Engineer: The site on FI09246p, a protein from Diptera, mixes greasy side chains with charged ones and exposed backbone. How does a nanobody cover the greasy parts without leaving polar groups unpaired?

The target is: MVVEENCSMHHLERELDLELEIDMAMECAPIGRTIKSALLRAQSEARVIVGLSAAINVLSKSPEGSLFCLMAQPKDGDSATHMHEVLLEAFCYENDIYVIKVDDATKLSRILGQDSVESCCLVQKVWADAPEEQLTKAENQLVDYCEAHWDAPQQPIVQLPAV

The starting nanobody is: QVQLVESGGGLVQAGGSLRLSCAASGFTLSDVLTHWYRQAPGKEREWVAAIAPFDDDTHYADSVKGRFTISRDNAKNTVYLQMNSLKPEDTAVYYCNVRLNSTSGTAETYWGQGTQVTVSA

Modelled complex:
Amino acid sequence: MVVEENCSMHHLERELDLELEIDMAMECAPIGRTIKSALLRAQSEARVIVGLSAAINVLSKSPEGSLFCLMAQPKDGDSATHMHEVLLEAFCYENDIYVIKVDDATKLSRILGQDSVESCCLVQKVWADAPEEQLTKAENQLVDYCEAHWDAPQQPIVQLPAV
Amino acid sequence: QVQLVESGGGLVQAGGSLRLSCAASGFTLSDVLTHWYRQAPGKEREWVAAIAPFDDDTHYADSVKGRFTISRDNAKNTVYLQMNSLKPEDTAVYYCNVRLNSTSGTAETYWGQGTQVTVSA
């Protein structure tokens, strides 16, 4: 039996109000806490590159050292950011870099301790050819998550914890 | 100002041992991921080992596993590389390396000047 209670939203709860649905979705998306844990560990090791321009610059020089690219949805009407994210996503896919889509750039920026709102970040390996046994527990969970959705026609959007 | 100073290199016979030191100033080594790299003449620089901040998790290249041990002395702000059962192919200039977060959200990389290790047959 597939366990549905972790991330399922009860129909009655959806009828109550939108704010309650958001709260339930955050508690039903444990992978968002795993993302936060992985980001905090990687940041303590200076393995996080923040921002779209910085990520593109790093990847143009050395794509093999990167493990994940996290992308938040661009604001409505921001066609330039949307275009750059589409191109970055295609580049990551071609270079075996996992892409994880997250719900909110402000939450992402807050986790990373950034004053400005940043829509993406790049998580690098400890060294360029690090094997999977060298990944942290949180990073392995994220790899498993990405591989479980590898063939999906639409990649799900992960809800990050508010704090 | 950030500085890394390696020491402890020298000439040793195969099967021997050396301990390299990387003394840091301008930052705290226990807060950062610290690496050892090496570069033999005419070859690309090769990653050797790393020690994580805080929990001292360690990582090694396959070519040195079981022979080399990375460690950190927080009181001296120094990282060590204990090299045992040395082989001639370990001959190289050894560098320590750190990456520090900048205020702009990027990481900056710092290298020491290196210390020569020569292993004679």

Analyst: The structures and binding effects here are computed, and only experiments could confirm them. Numbering runs sequentially along each chain, without an antibody scheme, and mutations are always in the binder. Initially, its CDR2 aspartates, Asp55 and Asp57, form salt bridges with target Arg41, framework Trp47 rests on target Trp127, and CDR3 supplies hydrogen bonds.

Engineer: In CDR2, Pro53 packs against target Glu45, while His59 touches Trp127 and hydrogen-bonds to Gln134. Do Pro53→Arg and His59→Arg leave the target bound more firmly?

Analyst: No, far less firmly, by prediction. No reliable pose emerges. Two long cations may fit poorly where compact rings sat.

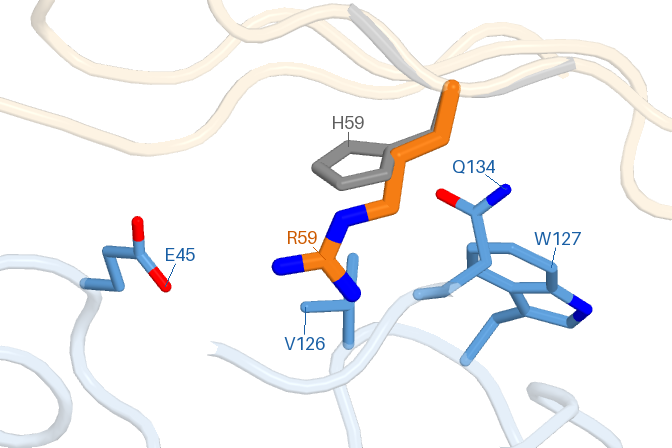
His59→Arg overlaid on the earlier pose, old side chain gray and new orange, with target Glu45, Val126, Trp127 and Gln134 in blue. Each close-up shows one of several predicted models, with close polar atoms joined by dashes; only those that persist from model to model count as bonds in the text.

Engineer: Phe54 grazes target Ser44, and CDR3's Asn101 bonds to the Gln43 backbone and contacts Ala46. Would Phe54→Asp with Asn101→Gln lose grip?

Analyst: Yes, the predicted grip loosens, and the pose is uncertain. Glutamine's extra carbon may push the amide past its partner.

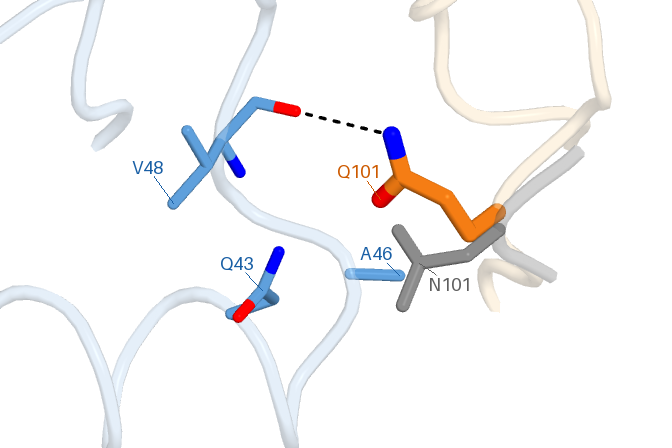
Asn101→Gln beside target Gln43, Ala46 and Val48.

Engineer: CDR1's Leu33 lies against target Glu45 and Val126, and CDR3's Arg99 bonds to Gln124. Keep or cut Leu33→Lys with Arg99→Tyr?

Analyst: Cut; modelled binding is far worse, with no settled pose. Tyrosine probably cannot replace arginine's flexible hydrogen-bond donor, though lysine could also be responsible.

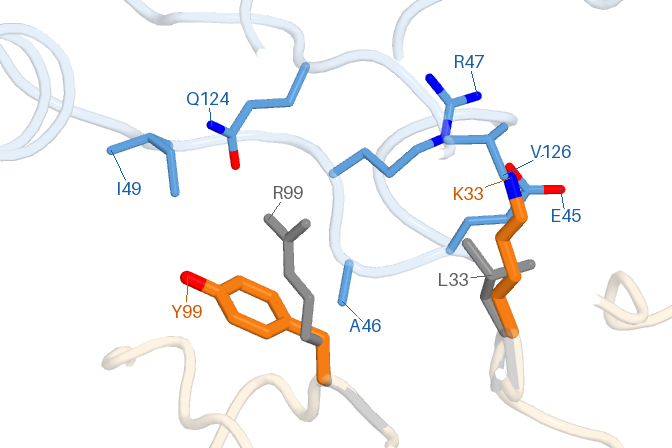
Leu33→Lys and Arg99→Tyr overlaid near target Glu45, Gln124 and Val126.

Engineer: Would you expect Arg99→Leu with Thr106→Asp to loosen the hold? The threonine just brushes target Ala54.

Analyst: Yes, greatly, in the model, which finds no dependable pose. Leucine cannot make arginine's hydrogen bond, and aspartate may be costly to bury.

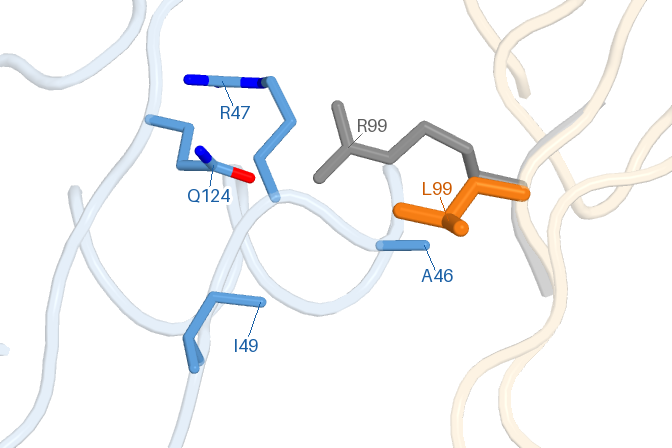
Arg99→Leu overlaid near target Ala46, Arg47 and Gln124.

Engineer: Binder Ala50 skims target Val126. Does Ala50→Gly, with Pro53→Ala at the Glu45 contact, bind more firmly?

Analyst: No, less firmly, the prediction says, and placement is unclear. Both mutations add backbone freedom, which may unsettle CDR2.

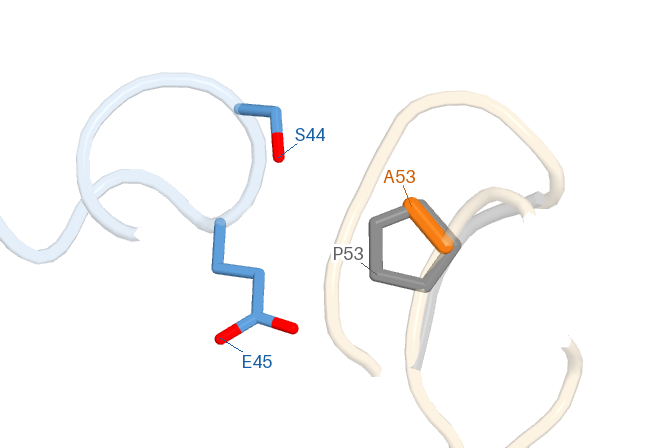
Pro53→Ala overlaid near target Ser44 and Glu45.

Engineer: Ala52 lightly touches target Arg41 and Glu45, and Gly105 pairs backbones with target Val50. Would Ala52→Phe with Gly105→Phe lose grip?

Analyst: No, the predicted grip tightens greatly, making this the working design. The pose shifts: Phe52, His35 and Ala50 now pack against target Trp127, Phe105's backbone bonds to Gln43, and Arg99 reaches the Val126 backbone. Leu33 and Pro53 leave Glu45, and His35 stops packing on Val126. Enclosing the large indole plausibly helps, but neither mutation is isolated.

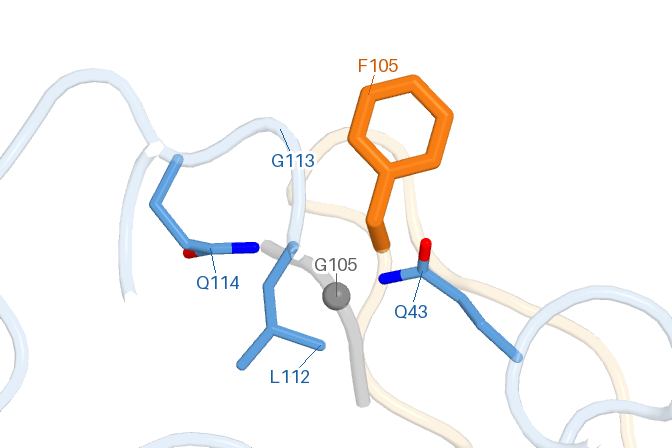
Gly105→Phe, with the old binder laid onto the new pose, near target Gln43, Leu112 and Gln114.

Engineer: Alongside that Phe105 bond, Ala107 contacts target Ala46 and pairs backbones with Val48. What's your call on Phe105→Asp with Ala107→Gly?

Analyst: Cut; computed binding falls sharply, without a trustworthy pose. Losing alanine's methyl may loosen the backbone pairing, and the new charge may add a penalty.

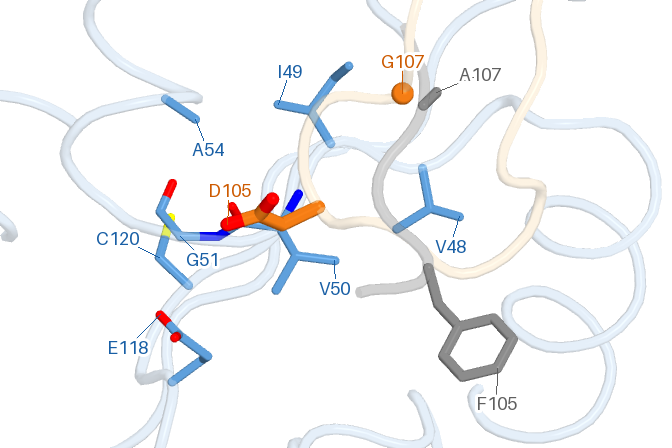
Phe105→Asp and Ala107→Gly overlaid near target Val48, Val50 and Glu118.

Engineer: Would you expect Phe52→Ser with Phe105→Gly, at the target Trp127 and Gln43 contacts, to loosen the hold?

Analyst: No, the predicted hold is about unchanged, so the working design stays. Ser52 bonds to target Arg41 and Glu45, Gly105 has no steady contact, and the pose shifts, restoring the earlier Glu45 and Val126 packing while His35 and Ala50 leave Trp127. Position 52 apparently has both a polar and an aromatic solution.

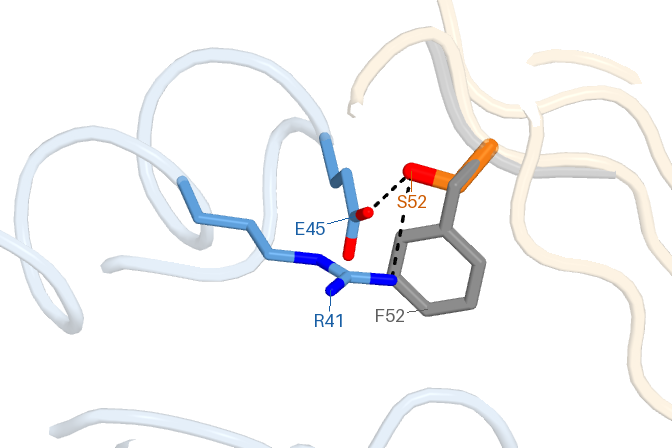
Phe52→Ser, with the old binder laid onto the new pose, beside target Arg41 and Glu45.

Engineer: Asn101 and Phe105 both bond to target Gln43. Do Asn101→Gln and Phe105→Gly together bind more firmly?

Analyst: No, far less firmly in the model, with no clear pose. Gly105 was tolerated alongside Ser52, so suspicion falls on the longer amide.

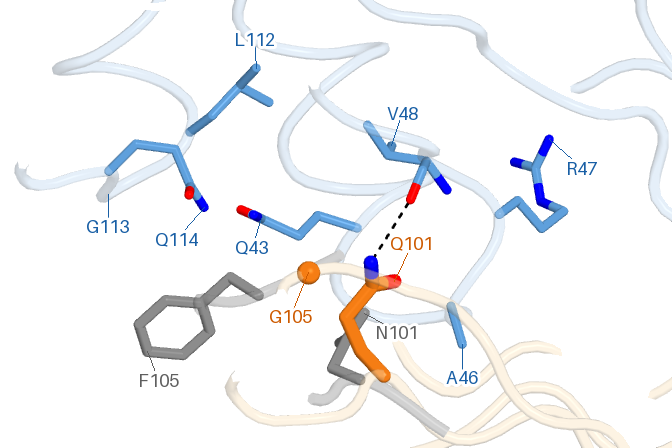
Asn101→Gln and Phe105→Gly near target Gln43, Ala46 and Gln114.

Engineer: Leu33 now touches only target Val126, and Phe54 has no steady partner. Would Leu33→Pro with Phe54→Asp lose grip?

Analyst: No, the computed grip tightens, and both join the working design. Neither new residue holds a steady contact, so the interface doesn't explain the gain. Proline might stiffen CDR1, or aspartate might suit an exposed position.

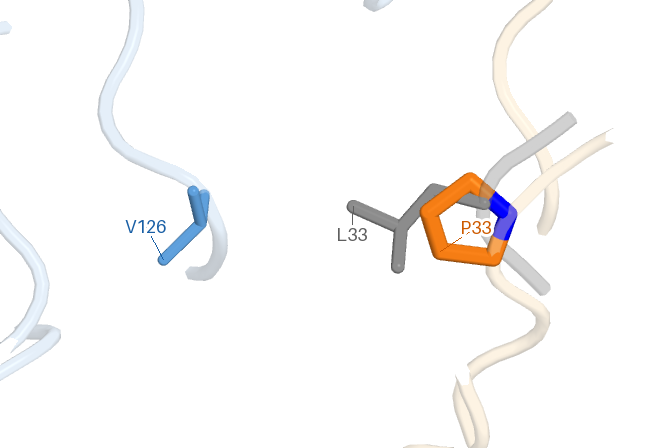
Leu33→Pro beside target Val126.

Engineer: Thr106 now packs against target Val50 and bonds to its backbone, while Ala107 touches Ala46 and Arg47 and pairs with Val48. Keep or cut Thr106→Pro with Ala107→Met?

Analyst: Cut; predicted binding is much worse, and the pose is unresolved. Proline lacks threonine's hydroxyl and backbone NH, and methionine may crowd the pairing.

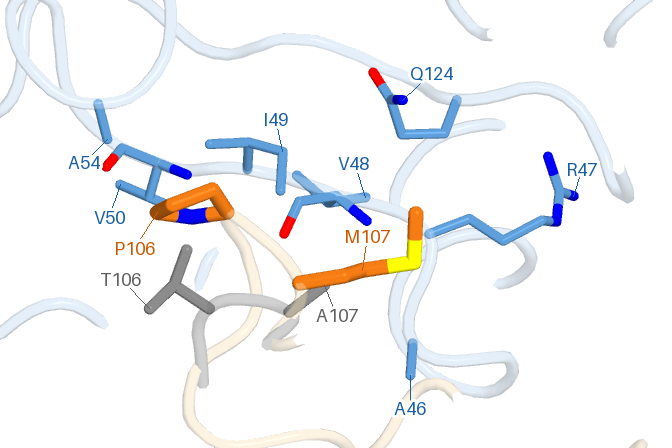
Thr106→Pro and Ala107→Met overlaid near target Ala46, Val48 and Val50.

Engineer: Would you expect Phe52→Leu, against target Trp127, with Ala107→Ile, against Ala46 and Arg47, to loosen the hold?

Analyst: Yes, markedly, by prediction, leaving no credible pose. Leucine offers neither an aromatic ring nor a hydroxyl, and branched isoleucine may hold the backbones apart.

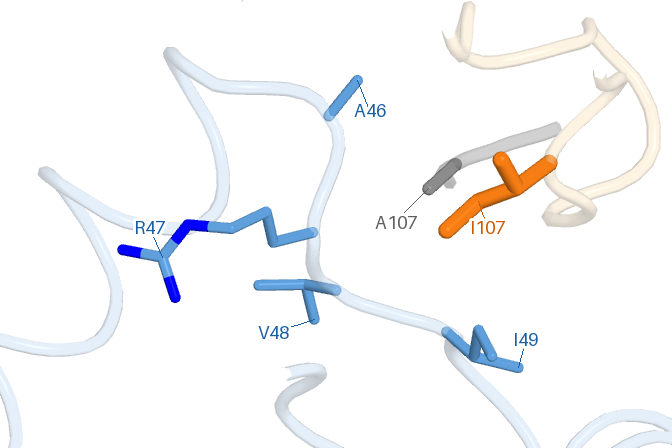
Ala107→Ile beside target Ala46, Arg47 and Val48.

Engineer: Arg99 bonds to the backbone of target Lys125 and Val126, Asn101 to that of Gln43, and both touch Ala46. Do Arg99→Met and Asn101→Met bind more firmly?

Analyst: No, modelled binding is far weaker, with no stable placement. Methionine side chains donate no hydrogen bonds, probably leaving target carbonyls unsatisfied.

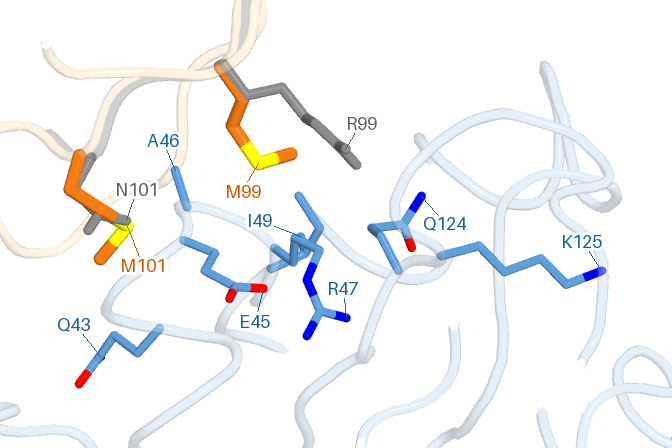
Arg99→Met and Asn101→Met overlaid near target Gln43, Ala46 and Lys125.

Engineer: Would Asn101→Ile with Phe105→Ile, changing both partners of target Gln43, lose grip?

Analyst: Yes, the predicted grip loosens greatly, and the pose is doubtful. Isoleucine removes the amide, and its branching may distort the loop.

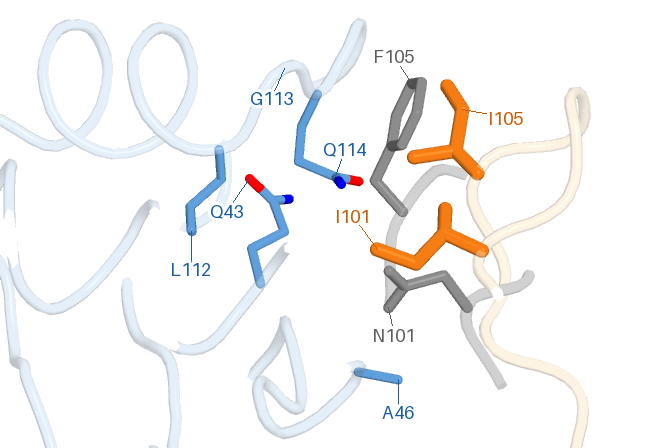
Asn101→Ile and Phe105→Ile near target Gln43, Ala46 and Leu112.

Engineer: What's your call on Phe105→Gly with Thr106→Glu, at the target Gln43 and Val50 contacts?

Analyst: Cut; computed binding is far worse, with no convincing pose. Glutamate is the likelier cause, putting a long, charged side chain against a hydrophobic valine.

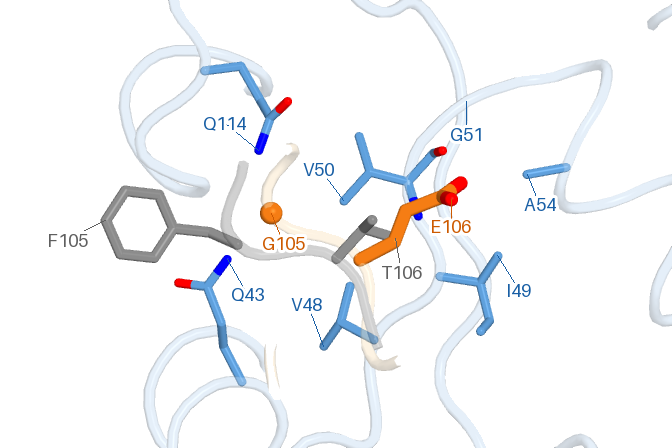
Phe105→Gly and Thr106→Glu overlaid near target Gln43 and Val50.

Engineer: Would you expect Arg99→Gln with Phe105→Val to loosen the hold at target Lys125, Val126 and Gln43?

Analyst: Yes, severely, in the model, and no pose is reliable. Glutamine may be too short to bridge the backbone groups arginine reaches, though valine could contribute.

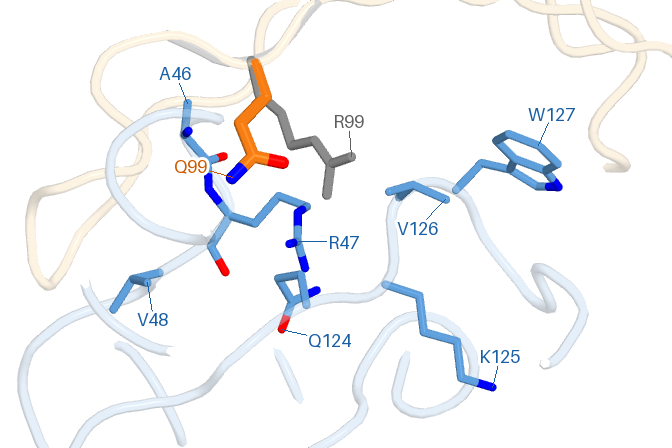
Arg99→Gln overlaid near target Ala46, Lys125 and Val126.

Engineer: CDR1's Asp31 has no steady contact, and Phe105 holds target Gln43. Does Asp31→Leu with Phe105→Gly bind more firmly?

Analyst: No, about as firmly, by prediction, so neither is carried forward. Leu31 finds no steady partner, and Gly105 keeps the backbone bond to Gln43, suggesting the ring there is dispensable.

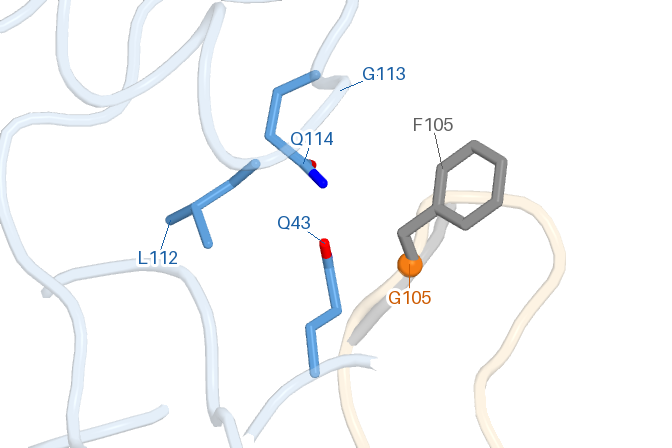
Phe105→Gly near target Gln43, Leu112 and Gln114.

Engineer: Which design comes out best overall?

Analyst: The one carrying Leu33→Pro, Ala52→Phe, Phe54→Asp and Gly105→Phe, which has a confidently modelled interface and is predicted to bind far better than the start.

Its sequence is: QVQLVESGGGLVQAGGSLRLSCAASGFTLSDVPTHWYRQAPGKEREWVAAIFPDDDDTHYADSVKGRFTISRDNAKNTVYLQMNSLKPEDTAVYYCNVRLNSTSFTAETYWGQGTQVTVSA

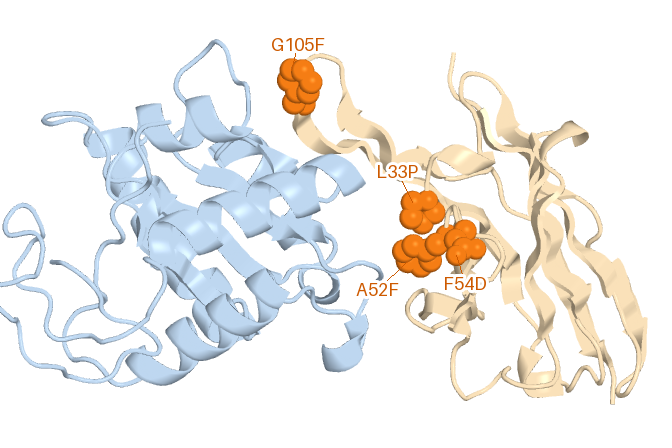
The final complex, target pale blue and binder pale orange, with side chains that differ from the start as orange spheres.

Engineer: So what does this target want from a binder?

Analyst: The predictions favor a largely aromatic pocket around target Trp127, built from binder His35, Trp47, Ala50, Phe52 and His59. Serine at 52, bonding to target Arg41 and Glu45, appears to be a comparable alternative.

They also favor close matching of the target's backbone by CDR3: long Arg99 for Lys125 and Val126, short Asn101 for Gln43, Thr106's hydroxyl and methyl for Val50, and small Ala107 for pairing with Val48. Position 105 accepts phenylalanine or glycine.

Every mutation came paired, so individual blame is inferred. Still, the predictions argue against replacing the donors at 99 and 101, putting charge or proline at 106, and making 107 either larger or smaller than alanine.